# A minibinder at the surface of IF-3

An arginine stood out from a strand of the target, offering a charged tip for pairing and a long stem for packing, with valines and isoleucines nearby. The target was translation initiation factor IF-3 from Candidatus Wolfebacteria, possibly a single domain of it, and the binder was a 63-residue minibinder with two helices.

Target sequence: MTLSRLLCYFSSIIRNKYTINTQITTKELRVVGSEGENIGVLSRDEALQKAQADGLDLILINAISSPPIAKIASFDKWRYQQEKEEKKQHAHKGGELKQIRITVRAAENDLRRQAQKADEFLKEGHKVEIMMALRGREKSPKMKGWVLEKFHAFVAMITEEHRAASEPKPGGRGMIMQIVKK

Starting binder: SRKRERLLRKFLRDDRIAERYWRKTRRILAKTGDFRKAERPNRKFRKWSNRSIRLLLRALAAQ

Modelled complex:
Amino acid sequence: MTLSRLLCYFSSIIRNKYTINTQITTKELRVVGSEGENIGVLSRDEALQKAQADGLDLILINAISSPPIAKIASFDKWRYQQEKEEKKQHAHKGGELKQIRITVRAAENDLRRQAQKADEFLKEGHKVEIMMALRGREKSPKMKGWVLEKFHAFVAMITEEHRAASEPKPGGRGMIMQIVKK
Amino acid sequence: SRKRERLLRKFLRDDRIAERYWRKTRRILAKTGDFRKAERPNRKFRKWSNRSIRLLLRALAAQ
């Protein structure tokens, strides 16, 4: 399988941001009915059967809870409403997440260009996620201090007044941090 | 969005309480096999779970 096909495959998986019906793998769920009623804790199979009996879908609405929370509803209606609200928020400006990617070994000229992009995103009211890609020994705990120094040096090149929306943390293929206009 | 954030914070607080009672209920059932001994924590789980779910549904409806 070529690298290009792997990227297409991962892109397809990322687009599927909803977990429904048989895609739900947890054994137990807190189930909410179509009108918001709390049905209680059901096994996955019981919840699926109930959704099917009503001609509806089982939709995972919170995977972090224990047990996770699922809703019995029409997936098409639920998805349409969720996507409509997301577009409405984007149309009202401010709050898109823009990504800036750098490496520890990037040339100063490249870093300056990325800092200028960050300045423009901040001026437009976007949240900026800075990802420093790490490779090999750069991921080592011994190198963490050095990586953080490079990270902070890049942030210092950004001239638009900003504040950290998150602390630098491991994420993706390296270290990530989010900033917003102050 | 600030309304949604406040509702999600309240949801998370209540959800954490519900999770503690759920774990207690399951622990008692695993240790004793006696549903009667787990009745009180299960009742509290249901109370806090209901509260948290109402907050979650409100948060998902809030824009």

All structures and binding effects described here came from computation, not from laboratory measurement. Each variant was made from the best design so far, the incumbent, and compared with it.

## The surface around target R30

With E19→N + R26→T, the binder was predicted to grip the target worse. Binder E19 had rested against target S66, and binder R26 had formed a salt bridge with target E28. Threonine could not keep that charge pair, a plausible cost, but the variant had no reliable pose and the two effects could not be separated.

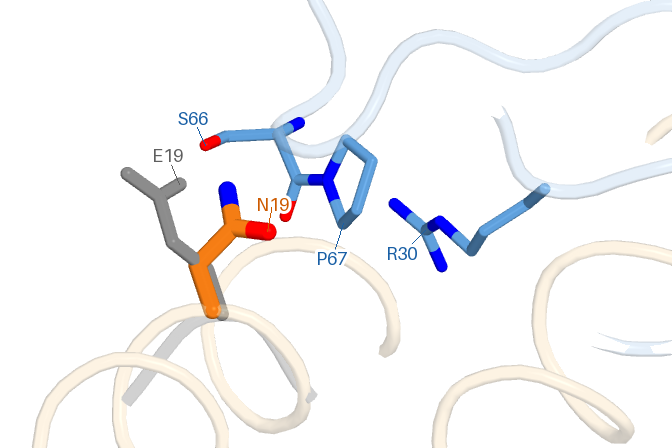
E19→N near target R30, S66 and P67, with the old side chain gray, the new one orange and target residues blue. Here and below, any dashes link polar atoms that lie close in one sampled model; the text follows the consensus of the predictions, so the two can differ.

Introducing A18→L + L57→F lowered predicted binding. Binder A18 had only grazed target R30, as binder L57 had grazed target V32, G36 and I61. Either larger side chain may have lacked room, although the model settled on no arrangement that could show this.

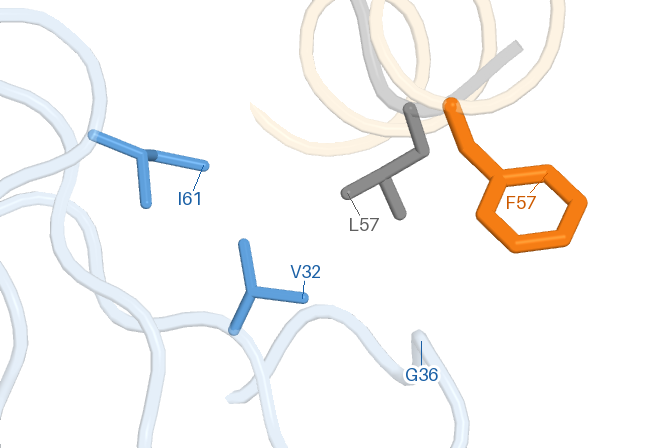
L57→F beside target V32, G36 and I61.

When we introduced E19→Q, what we saw was much tighter predicted binding. The glutamate had simply packed on target S66, whereas the glutamine hydrogen-bonded to its backbone. Glutamine keeps the same reach, drops the charge and adds a hydrogen-bond donor, which probably suited this loop. The variant became the incumbent.

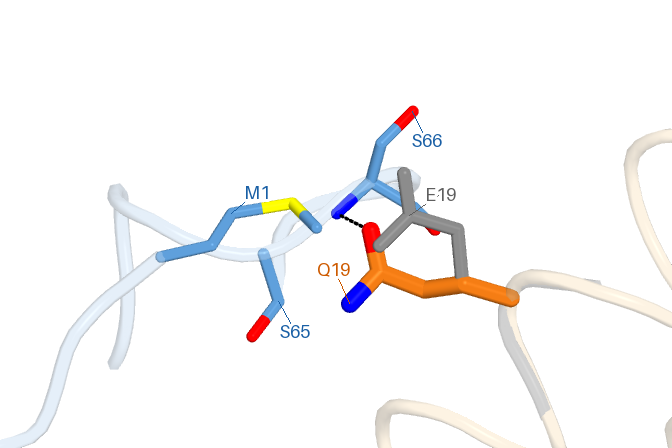
E19→Q with target M1, S65 and S66.

When R26→F + Q63→R went into the binder, computed affinity fell sharply, and no trustworthy pose emerged. Binder Q63 had made only glancing contact with target Q89. Losing the salt bridge from binder R26 to target E28 seemed the likelier cause, since a phenyl ring cannot pair with a carboxylate.

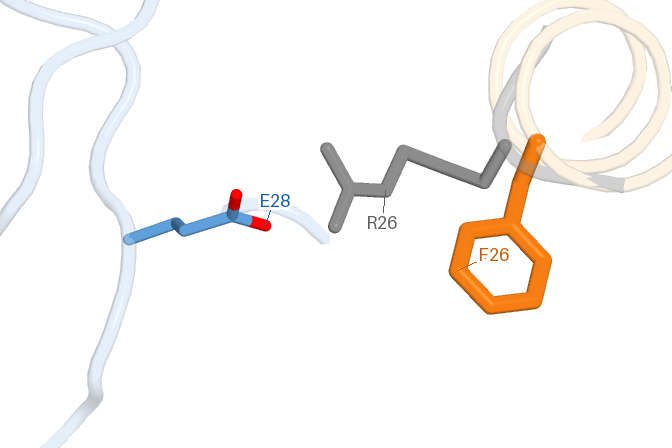
R26→F opposite target E28.

D15→P + I53→E rendered the binder far less potent in the prediction, with its placement uncertain. Binder D15 had made a salt bridge with target R30 and a hydrogen bond to target S65, while binder I53 had packed on target V32 and I69. Proline removes the carboxylate and strains a helix, and glutamate brings charge to a greasy surface, so either could have been responsible.

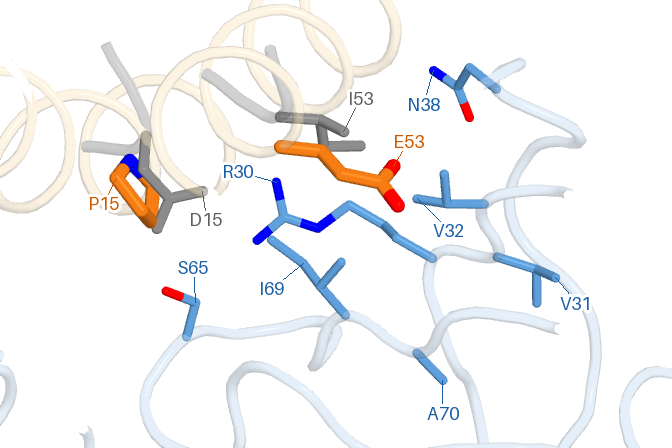
D15→P + I53→E among target residues including R30, V32, S65 and I69.

## Target I61, N62 and their neighbors

F11→H + A61→H made the binder bind better in the model. Binder F11 had packed on target L6 and I69; the histidine instead hydrogen-bonded to target N62, keeping a ring while adding polar atoms. Binder position 61 brushed target E85 both before and after, and binder R4 gained a salt bridge with target E86. The new polar contacts probably helped, though neither replacement was tested alone. Both were carried forward in the new incumbent.

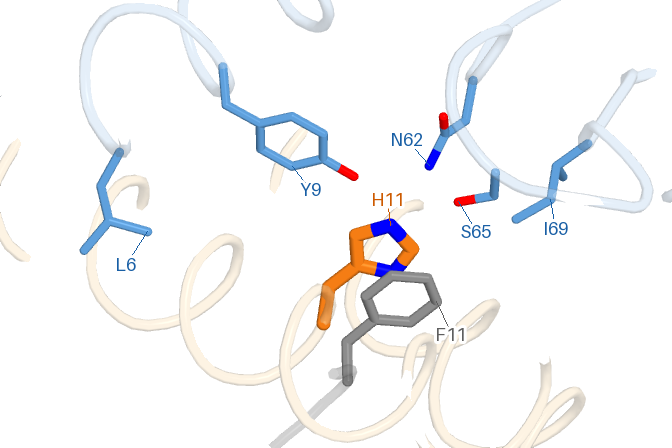
F11→H near target L6, N62 and I69.

With L60→K, the binder was predicted to grip far worse and could not be placed with confidence. Binder L60 had packed on target I61 and W78, with its backbone hydrogen-bonded to target Q82. Lysine retains that backbone, so the trouble was probably the exchange of a branched hydrophobic side chain for a flexible, charged one.

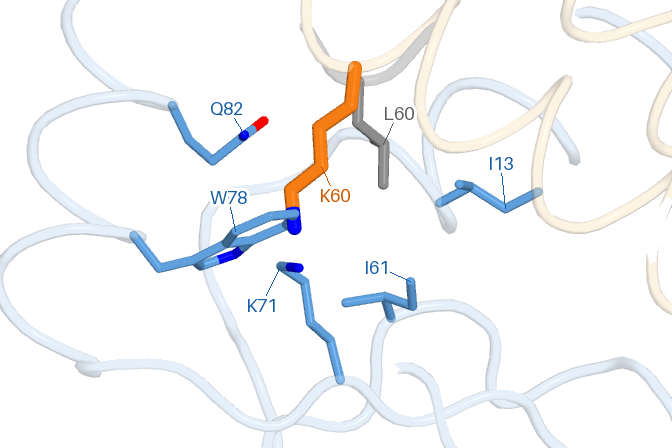
L60→K with target I61, W78 and Q82.

Introducing L57→F alone greatly lowered predicted binding. Binder L57 had lain lightly against target V32, G36, I61 and K71, and the variant yielded no dependable pose. Light contact evidently did not guarantee space for a rigid ring. This replacement might also have accounted for the earlier loss alongside A18→L.

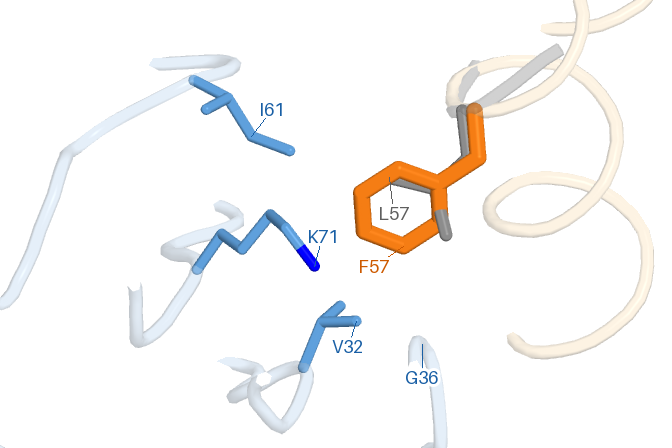
L57→F near target V32, G36, I61 and K71.

## The target's N-terminal helix and the adjoining patch

When we introduced L8→A, the model showed looser binding. Binder L8 had packed on target F10, while alanine only skimmed target L3, L6 and F10. Binder R4 and A59 gained contact with target F10, but R4 lost its salt bridge to target E86. A methyl group was probably too small to hold the original arrangement.

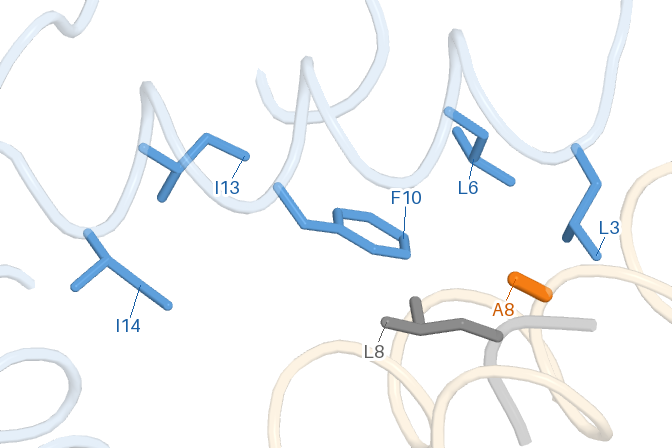
L8→A facing target L3, L6 and F10.

When R4→Y + E5→K went into the binder, expected affinity fell steeply, leaving no clear binding mode. Binder R4 had packed on target I14 and paired with target E86, and binder E5 had leaned on target L7. Tyrosine gave up the charge pair and lysine reversed the neighboring charge; their shares of the loss remained unknown.

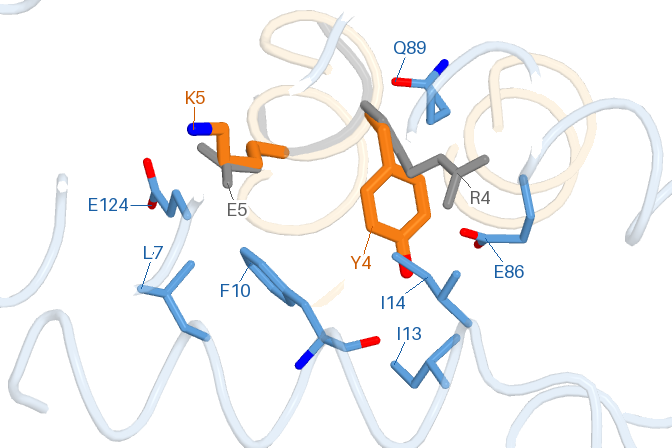
R4→Y + E5→K near target L7, F10, I14 and E86.

R2→M + L60→A rendered the binder far less potent by prediction, and its pose was unresolved. Binder R2 had no steady target contact, which cast suspicion on the loss of binder L60 from target I61 and W78. Taken with the lysine result, this suggested that the position needed both bulk and nonpolar character.

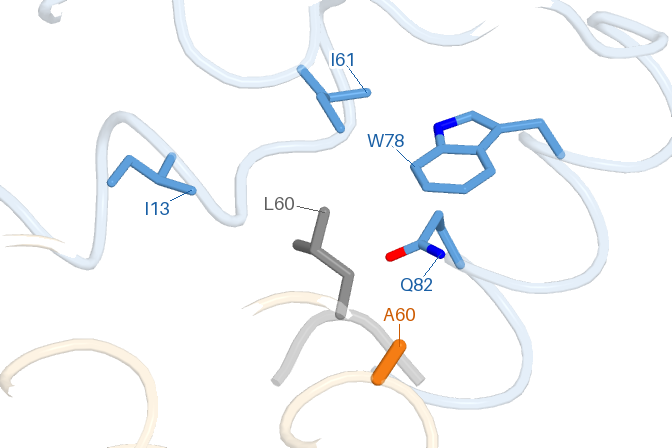
L60→A with target I13, I61, W78 and Q82.

E5→F + K10→R made the binder bind better in the calculation. Binder E5 had packed on target L7, whereas phenylalanine packed on target F10, a natural aromatic partner. Binder L8, L56 and L60 all gained contact with target I13. Binder position 10 had no steady contact as either residue, so the ring was the likelier contributor, though it was not isolated. This pair entered the incumbent.

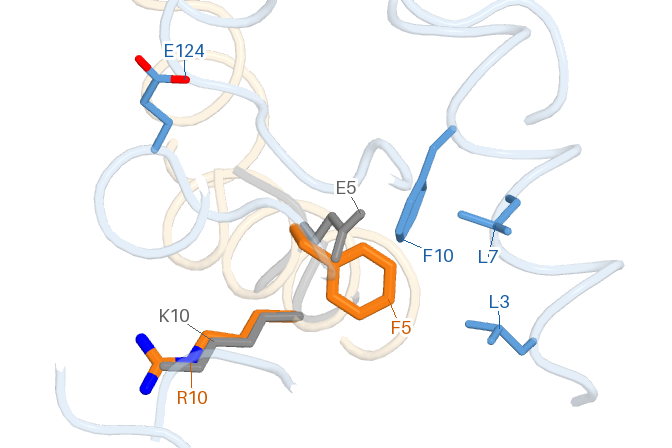
E5→F + K10→R with target L3, L7, F10 and E124.

With R9→L + L56→N, the modelled grip was far worse, and no convincing pose was found. Binder R9 had packed on target F10, and binder L56 had sat among target I13, I61 and I69. Three isoleucines offer an asparagine side chain little to hydrogen-bond with, making that replacement the stronger suspect.

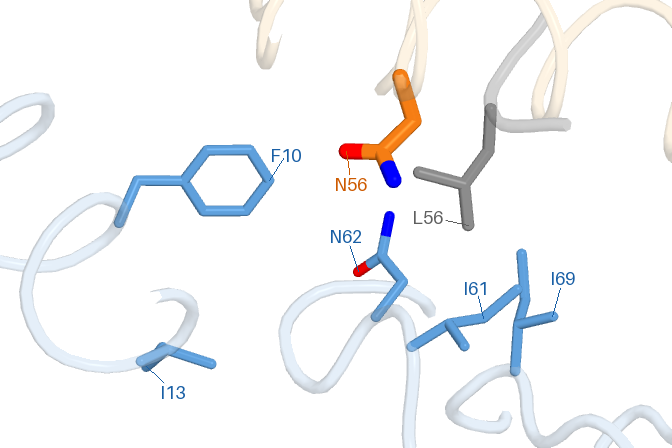
L56→N near target I13, I61 and I69.

Introducing L8→E lowered computed binding severely. Binder L8 by then packed on target F10, I13 and I14, and glutamate kept only F10. Binder R4 also lost target I14 and its salt bridge to target E86, while binder S1 lost a backbone hydrogen bond to target Q89. As with alanine, removing the leucine's hydrophobic bulk appeared to unsettle the start of the binder's first helix.

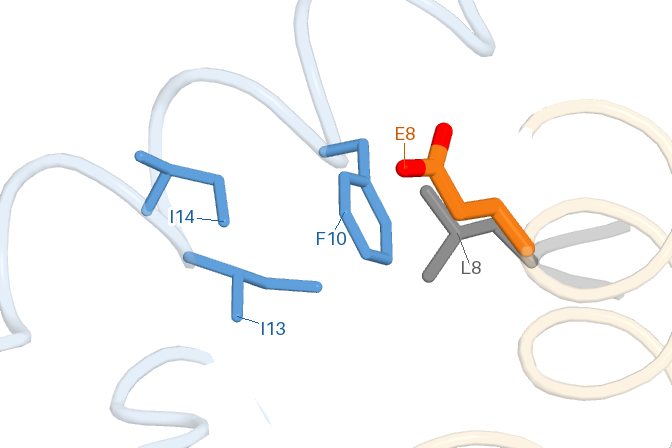
L8→E facing target F10, I13 and I14.

## The strands and loops around target V32 and V41

When we introduced I53→V + L56→I, we saw much looser predicted binding and no credible pose. Binder I53 had packed on target R30, V32 and I69, and binder L56 on target I13, I61 and I69. Both stayed hydrophobic, but valine is shorter and isoleucine branches closer to the backbone. Shape therefore seemed to matter at one or both positions.

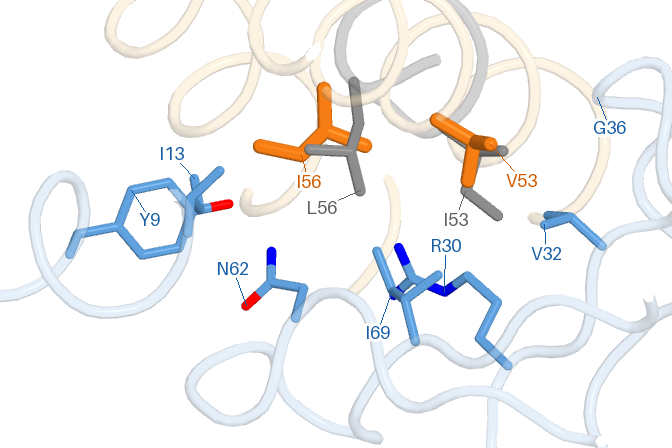
I53→V + L56→I among target residues including I13, R30, V32 and I69.

When A18→V + W22→F went into the binder, predicted affinity fell. Binder position 18 still just grazed target R30. Binder W22 had spanned target V41 and P67, but the smaller phenylalanine reached only P67. Binder Q19 lost its contacts with target S65 and S66, and binder F45 left target R30. New contacts from binder S49 and I53 to target N38 apparently did not compensate. The smaller ring was a plausible, unproven cause.

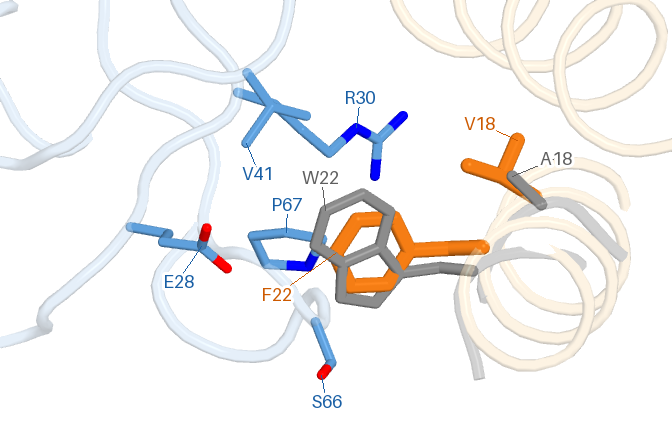
A18→V + W22→F near target R30, V41, S66 and P67.

Q63→R left the binder about equally potent in the model, so the incumbent stayed. A hydrogen bond from this residue's backbone to that of target G36 gave way to a backbone hydrogen bond with target K71, and binder L57 lost its packing on target V32. Such tolerance at the chain's end pointed toward R26→F as the problem in the earlier pair, although the background had since changed.

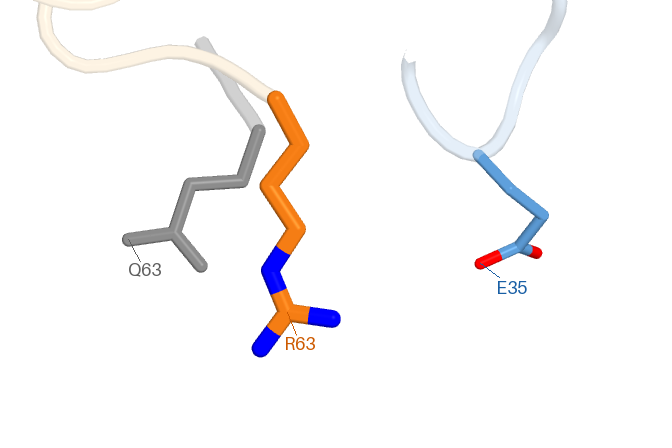
Q63→R near target E35.

L57→F, tried on this later incumbent, made the binder bind far worse by prediction. Binder L57 now packed on target V32, and the phenylalanine variant again could not be positioned reliably. The intervening replacements had apparently made the site no more welcoming to a ring.

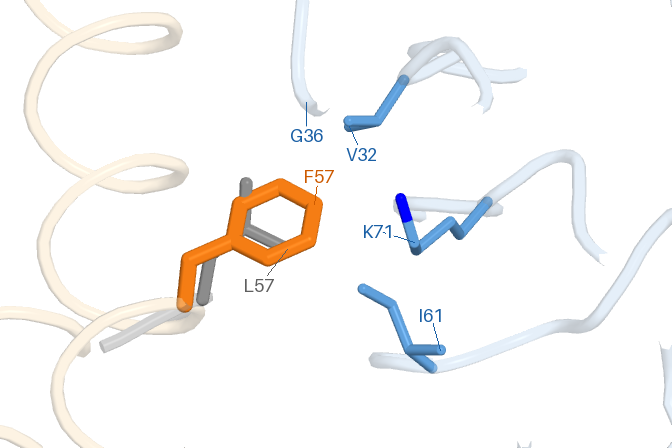
L57→F with target V32, G36, I61 and K71.

## The whole interface

The best design carried E5→F + K10→R + F11→H + E19→Q + A61→H. Its interface was modelled with confidence, and its predicted binding was far better than that of the start.

Final binder: SRKRFRLLRRHLRDDRIAQRYWRKTRRILAKTGDFRKAERPNRKFRKWSNRSIRLLLRALHAQ

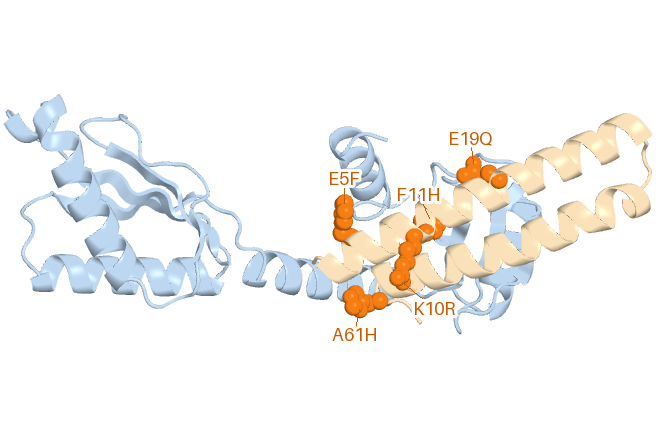
The final complex, with the target pale blue, the binder pale orange and the side chains that differ from the start as orange spheres.

The predictions favored a closely fitted hydrophobic center. Binder L8 covered target F10, I13 and I14, with binder F5 also on target F10. Binder I53, L56, L57 and L60 lay across target V32, I69, I13, I61 and W78, while the broad ring of binder W22 spanned target V41 and P67.

Around that center, they favored matched polar partners: an acid at binder 15 for target R30, arginines at binder 4 and 26 for target E86 and E28, and glutamine at binder 19 for the backbone of target S66. Histidines at binder 11 and 61 ended up hydrogen-bonded to target N62 and E85. The evidence was clearest at binder 8, 19, 57 and 60, where single replacements changed the outcome.

The predictions argued against charge or a small side chain at binder 8 and 60, and against phenylalanine at binder 57. Less directly, they discouraged breaking the salt bridges, shrinking binder W22, or changing the polarity or shape of binder I53 and L56.